# Side-chain changes in a minibinder against a glyoxalase-domain protein

Our target is a glyoxalase/fosfomycin resistance/dioxygenase domain-containing protein from the Bacteroidota/Chlorobiota group.

Target sequence: MFANNSKESTSEIEAFSISLNVKDVAASKAFYEKLGFSALDGQGGVEQKWLIMQNGKAKVGLFQGFFPQNTITINPKDARSMFKGATDSGLKATFSTGMDKSEGPASFTLLDPDGNSILIDQHK

Starting minibinder sequence: GEEELEAYLKERFPPEDAREILEFVREQGLDPEAALQFFKKMGIKYKAYFGLAKLKLYLHQYVKANQ

Predicted structure:
Amino acid sequence: MFANNSKESTSEIEAFSISLNVKDVAASKAFYEKLGFSALDGQGGVEQKWLIMQNGKAKVGLFQGFFPQNTITINPKDARSMFKGATDSGLKATFSTGMDKSEGPASFTLLDPDGNSILIDQHK
Amino acid sequence: GEEELEAYLKERFPPEDAREILEFVREQGLDPEAALQFFKKMGIKYKAYFGLAKLKLYLHQYVKANQ
């Protein structure tokens, strides 16, 4: 029998990061620089009101005025399998994109039981 | 309105991305004028933006916070 086990409705996670809602991206940039983070070149900037800070394997996104809450980002190999497992278990996505296609980019969003925002995002 | 948003996106994004953003706005029932203000306020350009998934998430959150 089947087969419908939780591993077939999940995915390996390739990356994890957090996107922070900040009031002043320049001030936040300076803060993380004191912790040894550096802004990634060619991605956003203070003038664009967003940027990605990195130190080793840690990535912290800083976003000024884009959204009201912080967001956990998870990059799976297979967002569609995660989506099926989540919905079969009774979780409700805030919205989803690309679930009607068999391959390529796909994403969906959740709120955890405490209202924290989660983005599941498959790039390819 | 929606016509102005469509024109704005077509001038600044590849056609397929503009179409995908417009479809998202329609599918989620987002106010097109609020969506236009998001893009104008943030000055987002294709080469400098943080990807379609995060763009859709932030657009959705922005419009819902300002409706």
């Amino acid at each position: 029998m089947f087969a419908n086990n939780s591993k077939e409705s999940t995915s390996e996670i390739e990356a994890f990061s957090i996107s922070l809602n900040v009031k002043d991206v320049a001030a936040s940039k300076a803060f993380y620089e004191k912790l040894g983070f550096s802004a990634l070149d060619g991605q956003g900037g203070v003038e664009q009101k967003w940027l990605i800070m990195q130190n080793g394997k840690a990535k912290v996104g800083l976003f000024q005025g884009f959204f009201p809450q912080n967001t956990i980002t998870i990059n799976p190999k297979d967002a569609r399998s995660m989506f099926k497992g989540a919905t079969d278990s009774g979780l409700k996505a805030t919205f989803s994109t690309g679930m009607d296609k068999s391959e390529g980019p796909a994403s969906f969003t959740l709120l955890d039981p405490d209202g924290n925002s989660i983005l599941i995002d498959q790039h390819k | 309105g929606e016509e102005e948003l469509e024109a704005y996106l077509k001038e600044r994004f590849p056609p397929e991305d503009a179409r995908e953003i417009l479809e998202f706005v329609r599918e989620q029932g987002l106010d097109p004028e609020a969506a236009l203000q998001f893009f104008k306020k943030m000055g987002i350009k294709y080469k400098a933006y943080f990807g379609l998934a995060k763009l859709k998430l932030y657009l959705h959150q922005y419009v819902k916070a300002n409706q």

Every structure and binding outcome here is a computational prediction, and none has been measured.

## K56L + H60Y

We begin in the binder's fourth helix with K56L + H60Y, and predicted affinity decreases. Beforehand, H60 rests against target F95, while K56 grazes target F95 and T97. The variant cannot be placed reliably on the target, so we cannot tell which change is responsible. The starting design remains our parent sequence.

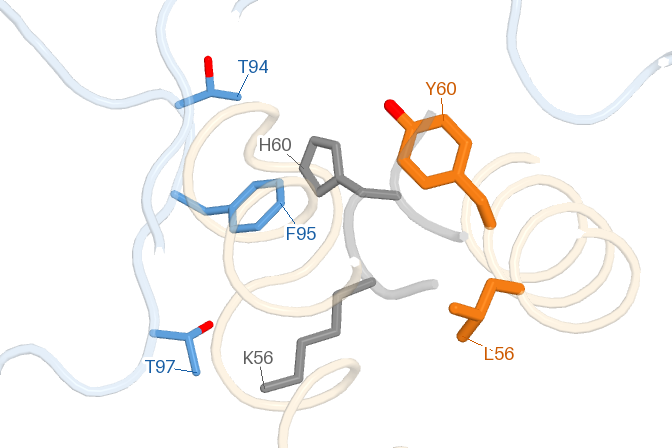
K56L + H60Y overlaid on the earlier pose near target T94, F95 and T97, with old side chains gray, new ones orange and target residues blue. Throughout, dashed lines are the polar contacts of just the one model drawn; the text counts only contacts that most of the models share.

## A48D + Y62W

A48D + Y62W is predicted to be tolerated, with little difference either way. Loop position 48 gives up a faint contact with target W50. In helix 4, tryptophan skims target G65 and F66 just as tyrosine does, so the larger ring seems to add little. We keep the parent sequence.

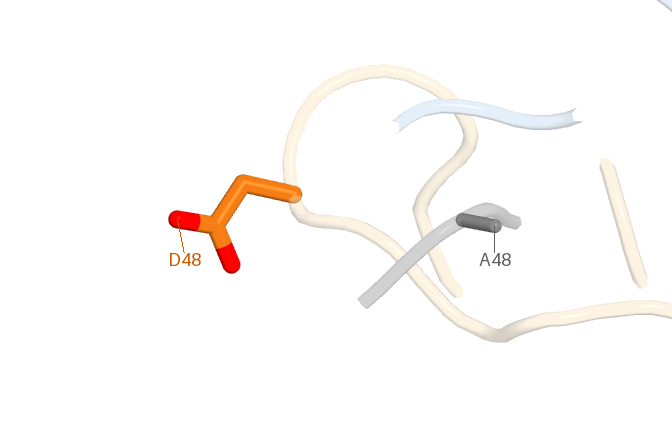
A48D, with the old binder overlaid on the new pose and no target residue near enough to draw.

## A53M + Q61R

With A53M + Q61R, both in helix 4, we expect a weaker binder. In the parent sequence, A53 sits against target D121 and Q61 against target F67. Both replacements are longer and may be hard to accommodate, but the variant has no dependable pose to inspect. Neither is kept.

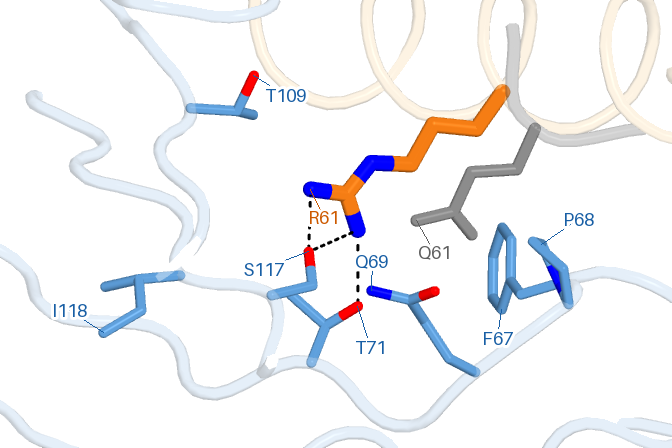
Q61R among target F67, P68, Q69, T71, T109, S117 and I118.

## Y58M

Next comes Y58M, and predicted affinity increases. This helix 4 tyrosine hydrogen-bonds to target S19 and lies against target F63 and F67. Methionine gives up the bond, keeps both rings and also reaches target F66. A flexible, nonpolar chain plausibly fits this aromatic cluster better. Y58M enters the parent sequence.

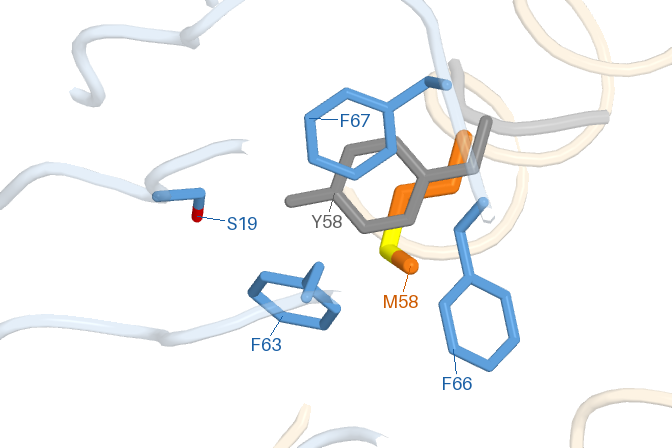
Y58M beside target S19, F63, F66 and F67.

## K41R

For K41R, in helix 3, predicted affinity is lower. Lysine lies along target F66 and hydrogen-bonds to the backbone of target G65. Arginine preserves the charge and could in principle do both jobs, yet this variant has no reliable placement, leaving the result unexplained. We continue from the same parent sequence.

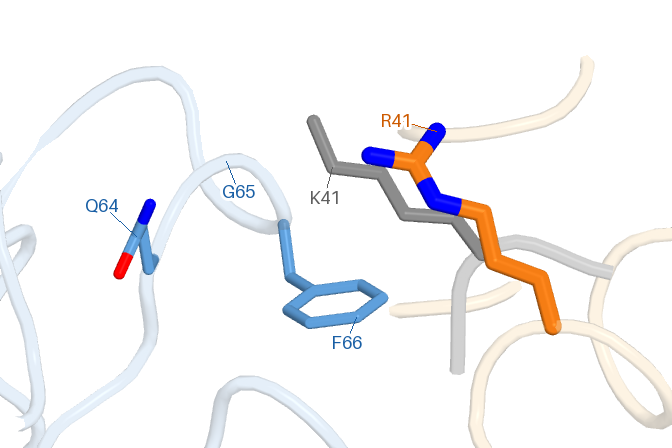
K41R near target Q64, G65 and F66.

## Y49D + K54E

Y49D + K54E is predicted to be advantageous. Loop residue 49 goes from contacting target L40 and Q43 to merely brushing the latter. In helix 4, position 54 loses hydrogen bonds to target S19 and T73 and its packing against that threonine, retaining target L119.

These thinner contacts don't explain the gain. The binder's more negative charge may matter, though we cannot separate the changes. Both go forward.

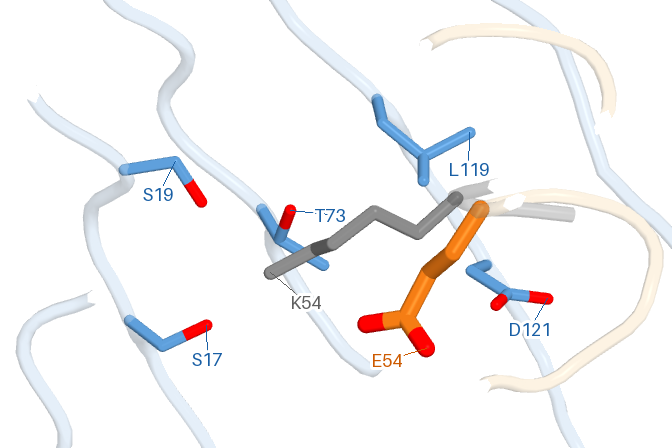
K54E with target S17, S19, T73, L119 and D121.

## F24Y + M42V

Predicted affinity decreases sharply with F24Y + M42V. F24, in helix 2, meets target F95. M42, in helix 3, nestles among target W50, F63 and F66, with its backbone hydrogen-bonded to that tryptophan. Valine may be too short, or tyrosine's hydroxyl unwelcome, but without a trustworthy pose these remain guesses. We discard both.

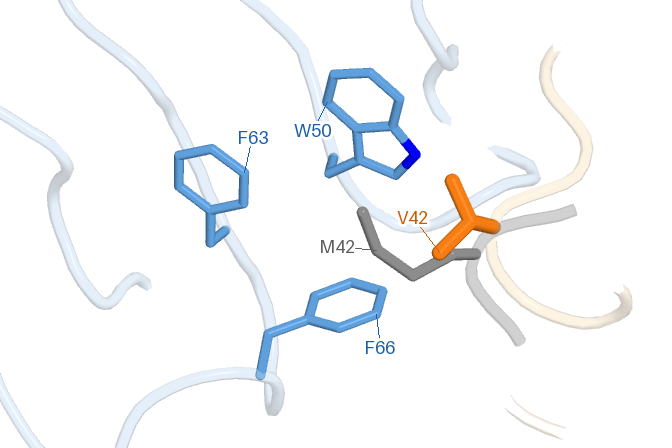
M42V facing target W50, F63 and F66.

## A53E + Q61L

A53E + Q61L is expected to give a much weaker binder. Glutamate makes closer contact than alanine, hydrogen-bonding to target T97 and S107, while binder K56 loses its bond to that threonine. It also presses against target D121, perhaps putting like charges too close.

Leucine keeps target F67 but loses glutamine's contact with target Q69 and its bonds to target T71 and S117. Either change could be costly, and neither is retained.

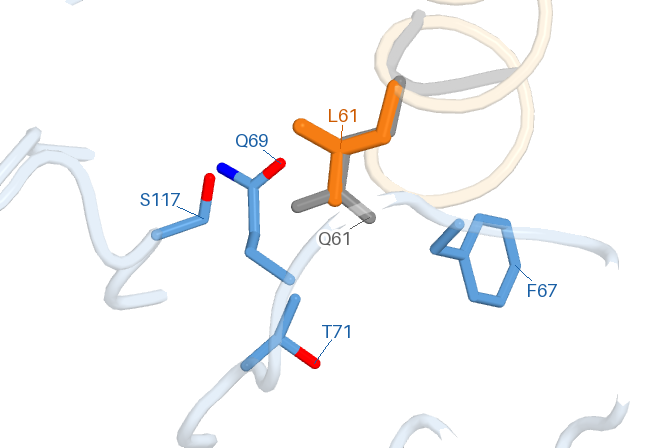
Q61L alongside target F67, Q69, T71 and S117.

## A48S + L57N

Now take A48S + L57N, where predicted affinity is higher. Serine lightly touches target Q43. In helix 4, asparagine keeps leucine's contact with target T109, loses target F95 and L119, and hydrogen-bonds to target S117, suggesting that a polar group suits this spot.

Elsewhere, binder K45 gains a bond to the backbone of target G42, while binder Q61 lets go of target F67 and S117. The credit belongs to the pair, and both join the parent sequence.

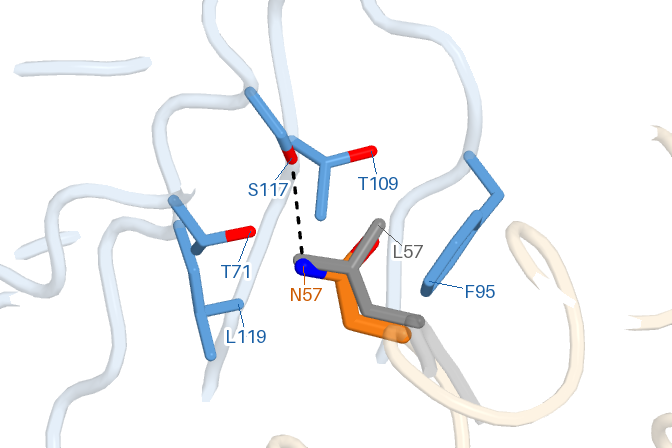
L57N surrounded by target T71, F95, T109, S117 and L119.

## Q28M + A53L

Q28M + A53L is predicted to be very damaging. Position 28, in helix 2, only skims the target before and after. Leucine at 53 reaches target T97, P105, A106 and S107, but binder K45 and N57 lose their hydrogen bonds, and binder E54 approaches the like-charged target D121. The extra bulk may be shifting the binder. We drop the pair.

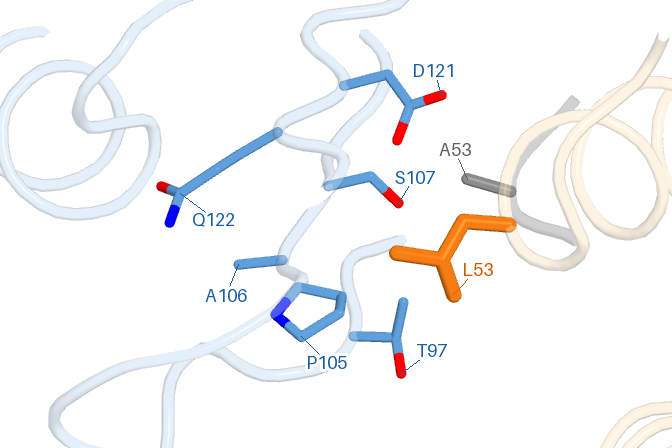
A53L with target T97, P105, A106, S107, D121 and Q122.

## K45F + H60K

With K45F + H60K, predicted affinity is far lower. In the loop, phenylalanine cannot reproduce lysine's bond to the target G42 backbone, and it loses target Q43 too. Lysine at 60 still meets target F95, though binder K56 no longer does. Either site could contribute, and the parent sequence stands.

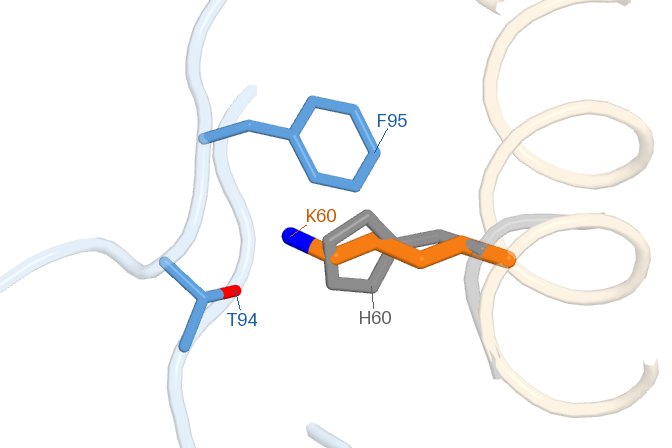
H60K next to target T94 and F95.

## S48L + A53Q

For S48L + A53Q, predicted affinity decreases steeply. Leucine, like serine, scarcely reaches target Q43, while glutamine settles against target S107 and D121. Although some contacts form elsewhere, binder K45 loses its hydrogen bond and binder K56 leaves target F95. Both losses also accompany A53L, which suggests crowding at 53. We keep neither change.

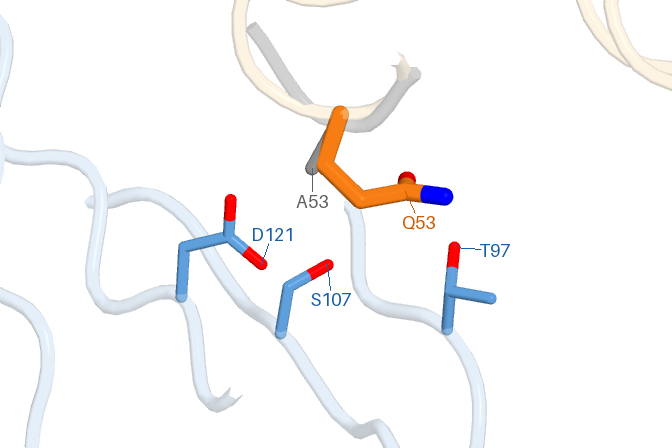
A53Q near target T97, S107 and D121.

## E54T

On its own, E54T is predicted to be damaging. Threonine trades contact with target L119 for a hydrogen bond to target D121. Binder D49 and N57 gain contacts, while binder K45 loses its bond to target G42. The new interactions apparently fail to repay the losses, so glutamate stays.

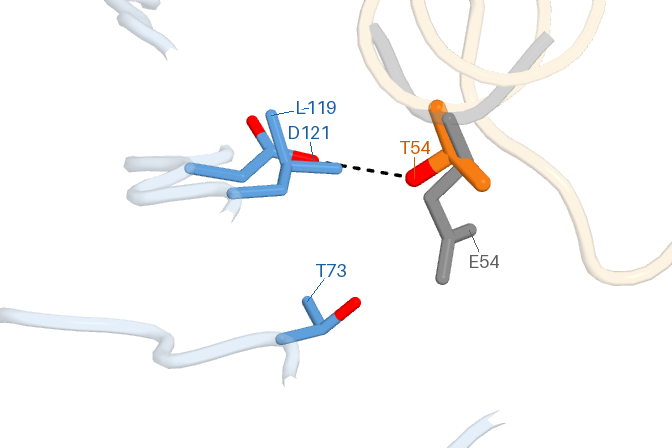
E54T beside target T73, L119 and D121.

## K41R + Q61M

K41R + Q61M is expected to make a stronger binder. Arginine keeps target F66 and bonds to the target G65 backbone, which lysine no longer does in this parent sequence. Methionine gives up glutamine's bond to target T71, retains target Q69 and adds target F67.

Recall that K41R alone lowers predicted affinity in an earlier background. It is tempting to credit methionine, but the background differs too. We carry both forward.

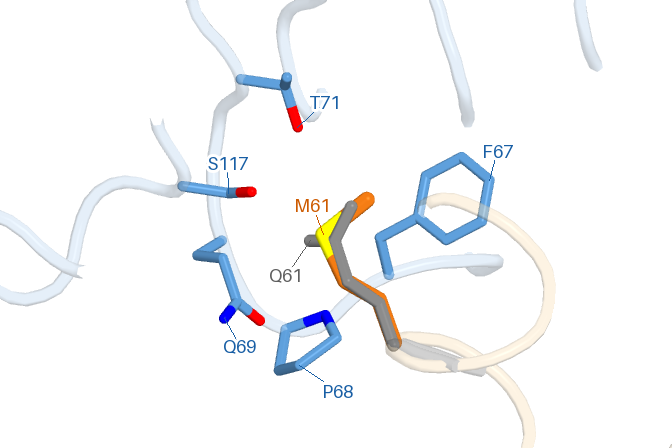
Q61M among target F67, P68, Q69, T71 and S117.

## M58H + M61T

Predicted affinity decreases with M58H + M61T. Both positions still touch target F67, but histidine loses target F63, and threonine exchanges target Q69 for P68. Contacts also shift elsewhere, with binder A53 leaving target D121. These more polar residues probably cover the aromatic cluster less well. Both methionines remain.

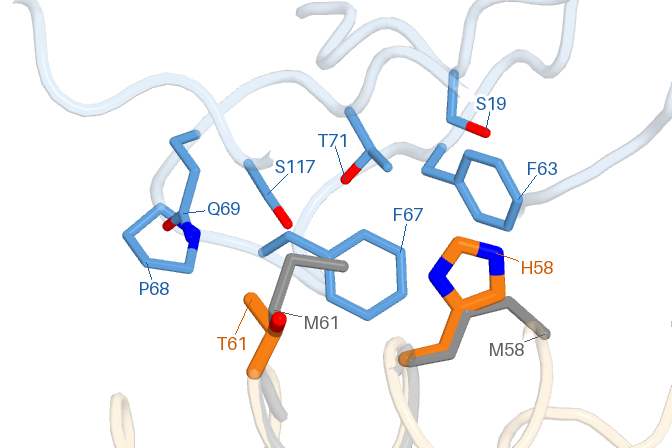
M58H + M61T with target S19, F63, F67, P68, Q69, T71 and S117.

## M42F + M61E

M42F + M61E is predicted to be severely damaging. No credible bound arrangement emerges, so we reason from the parent sequence. A rigid ring may not fit where M42 meets target W50, F63 and F66, and a charge may sit poorly where M61 meets target F67. Neither change is adopted.

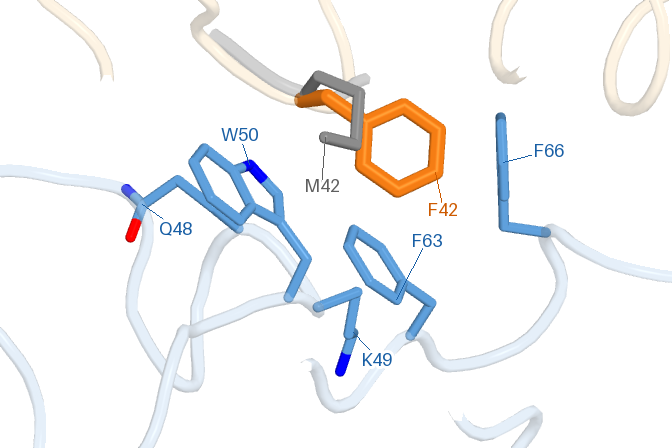
M42F near target Q48, K49, W50, F63 and F66.

## The resulting design and what the target asks for

The best design carries K41R + A48S + Y49D + K54E + L57N + Y58M + Q61M. Its predicted affinity is far higher than the starting design's, and its interface is modelled with confidence.

Final sequence: GEEELEAYLKERFPPEDAREILEFVREQGLDPEAALQFFKRMGIKYKSDFGLAELKNMLHMYVKANQ

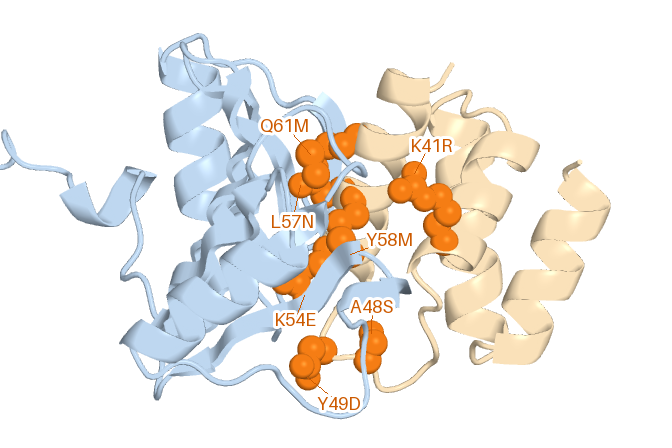
The final complex, with the target pale blue, the binder pale orange and side chains that differ from the start as orange spheres.

So what do the predictions favor? Chiefly, they favor nonpolar coverage of target W50, F63, F66 and F67, supplied by flexible methionines at binder positions 42, 58 and 61 and the rings of binder F38, F50 and Y62. Y58M is the only gain isolated by a single change. A second patch has binder F24, K56 and H60 gathered around target F95.

Around these patches, the favored design makes hydrogen bonds from R41 to the target G65 backbone, from K56 to target T97 and from N57 to target S117. At binder position 54, the predictions prefer glutamate to threonine.

They also favor keeping binder position 53 small, since every larger residue tried there accompanies lower predicted affinity, though always alongside another change. With the same caution, they argue against valine or phenylalanine at 42, phenylalanine at 45, and a charge at 61. Finally, avoid judging a change by its added contacts alone: on this target, a new hydrogen bond can come with losses elsewhere and lower predicted affinity.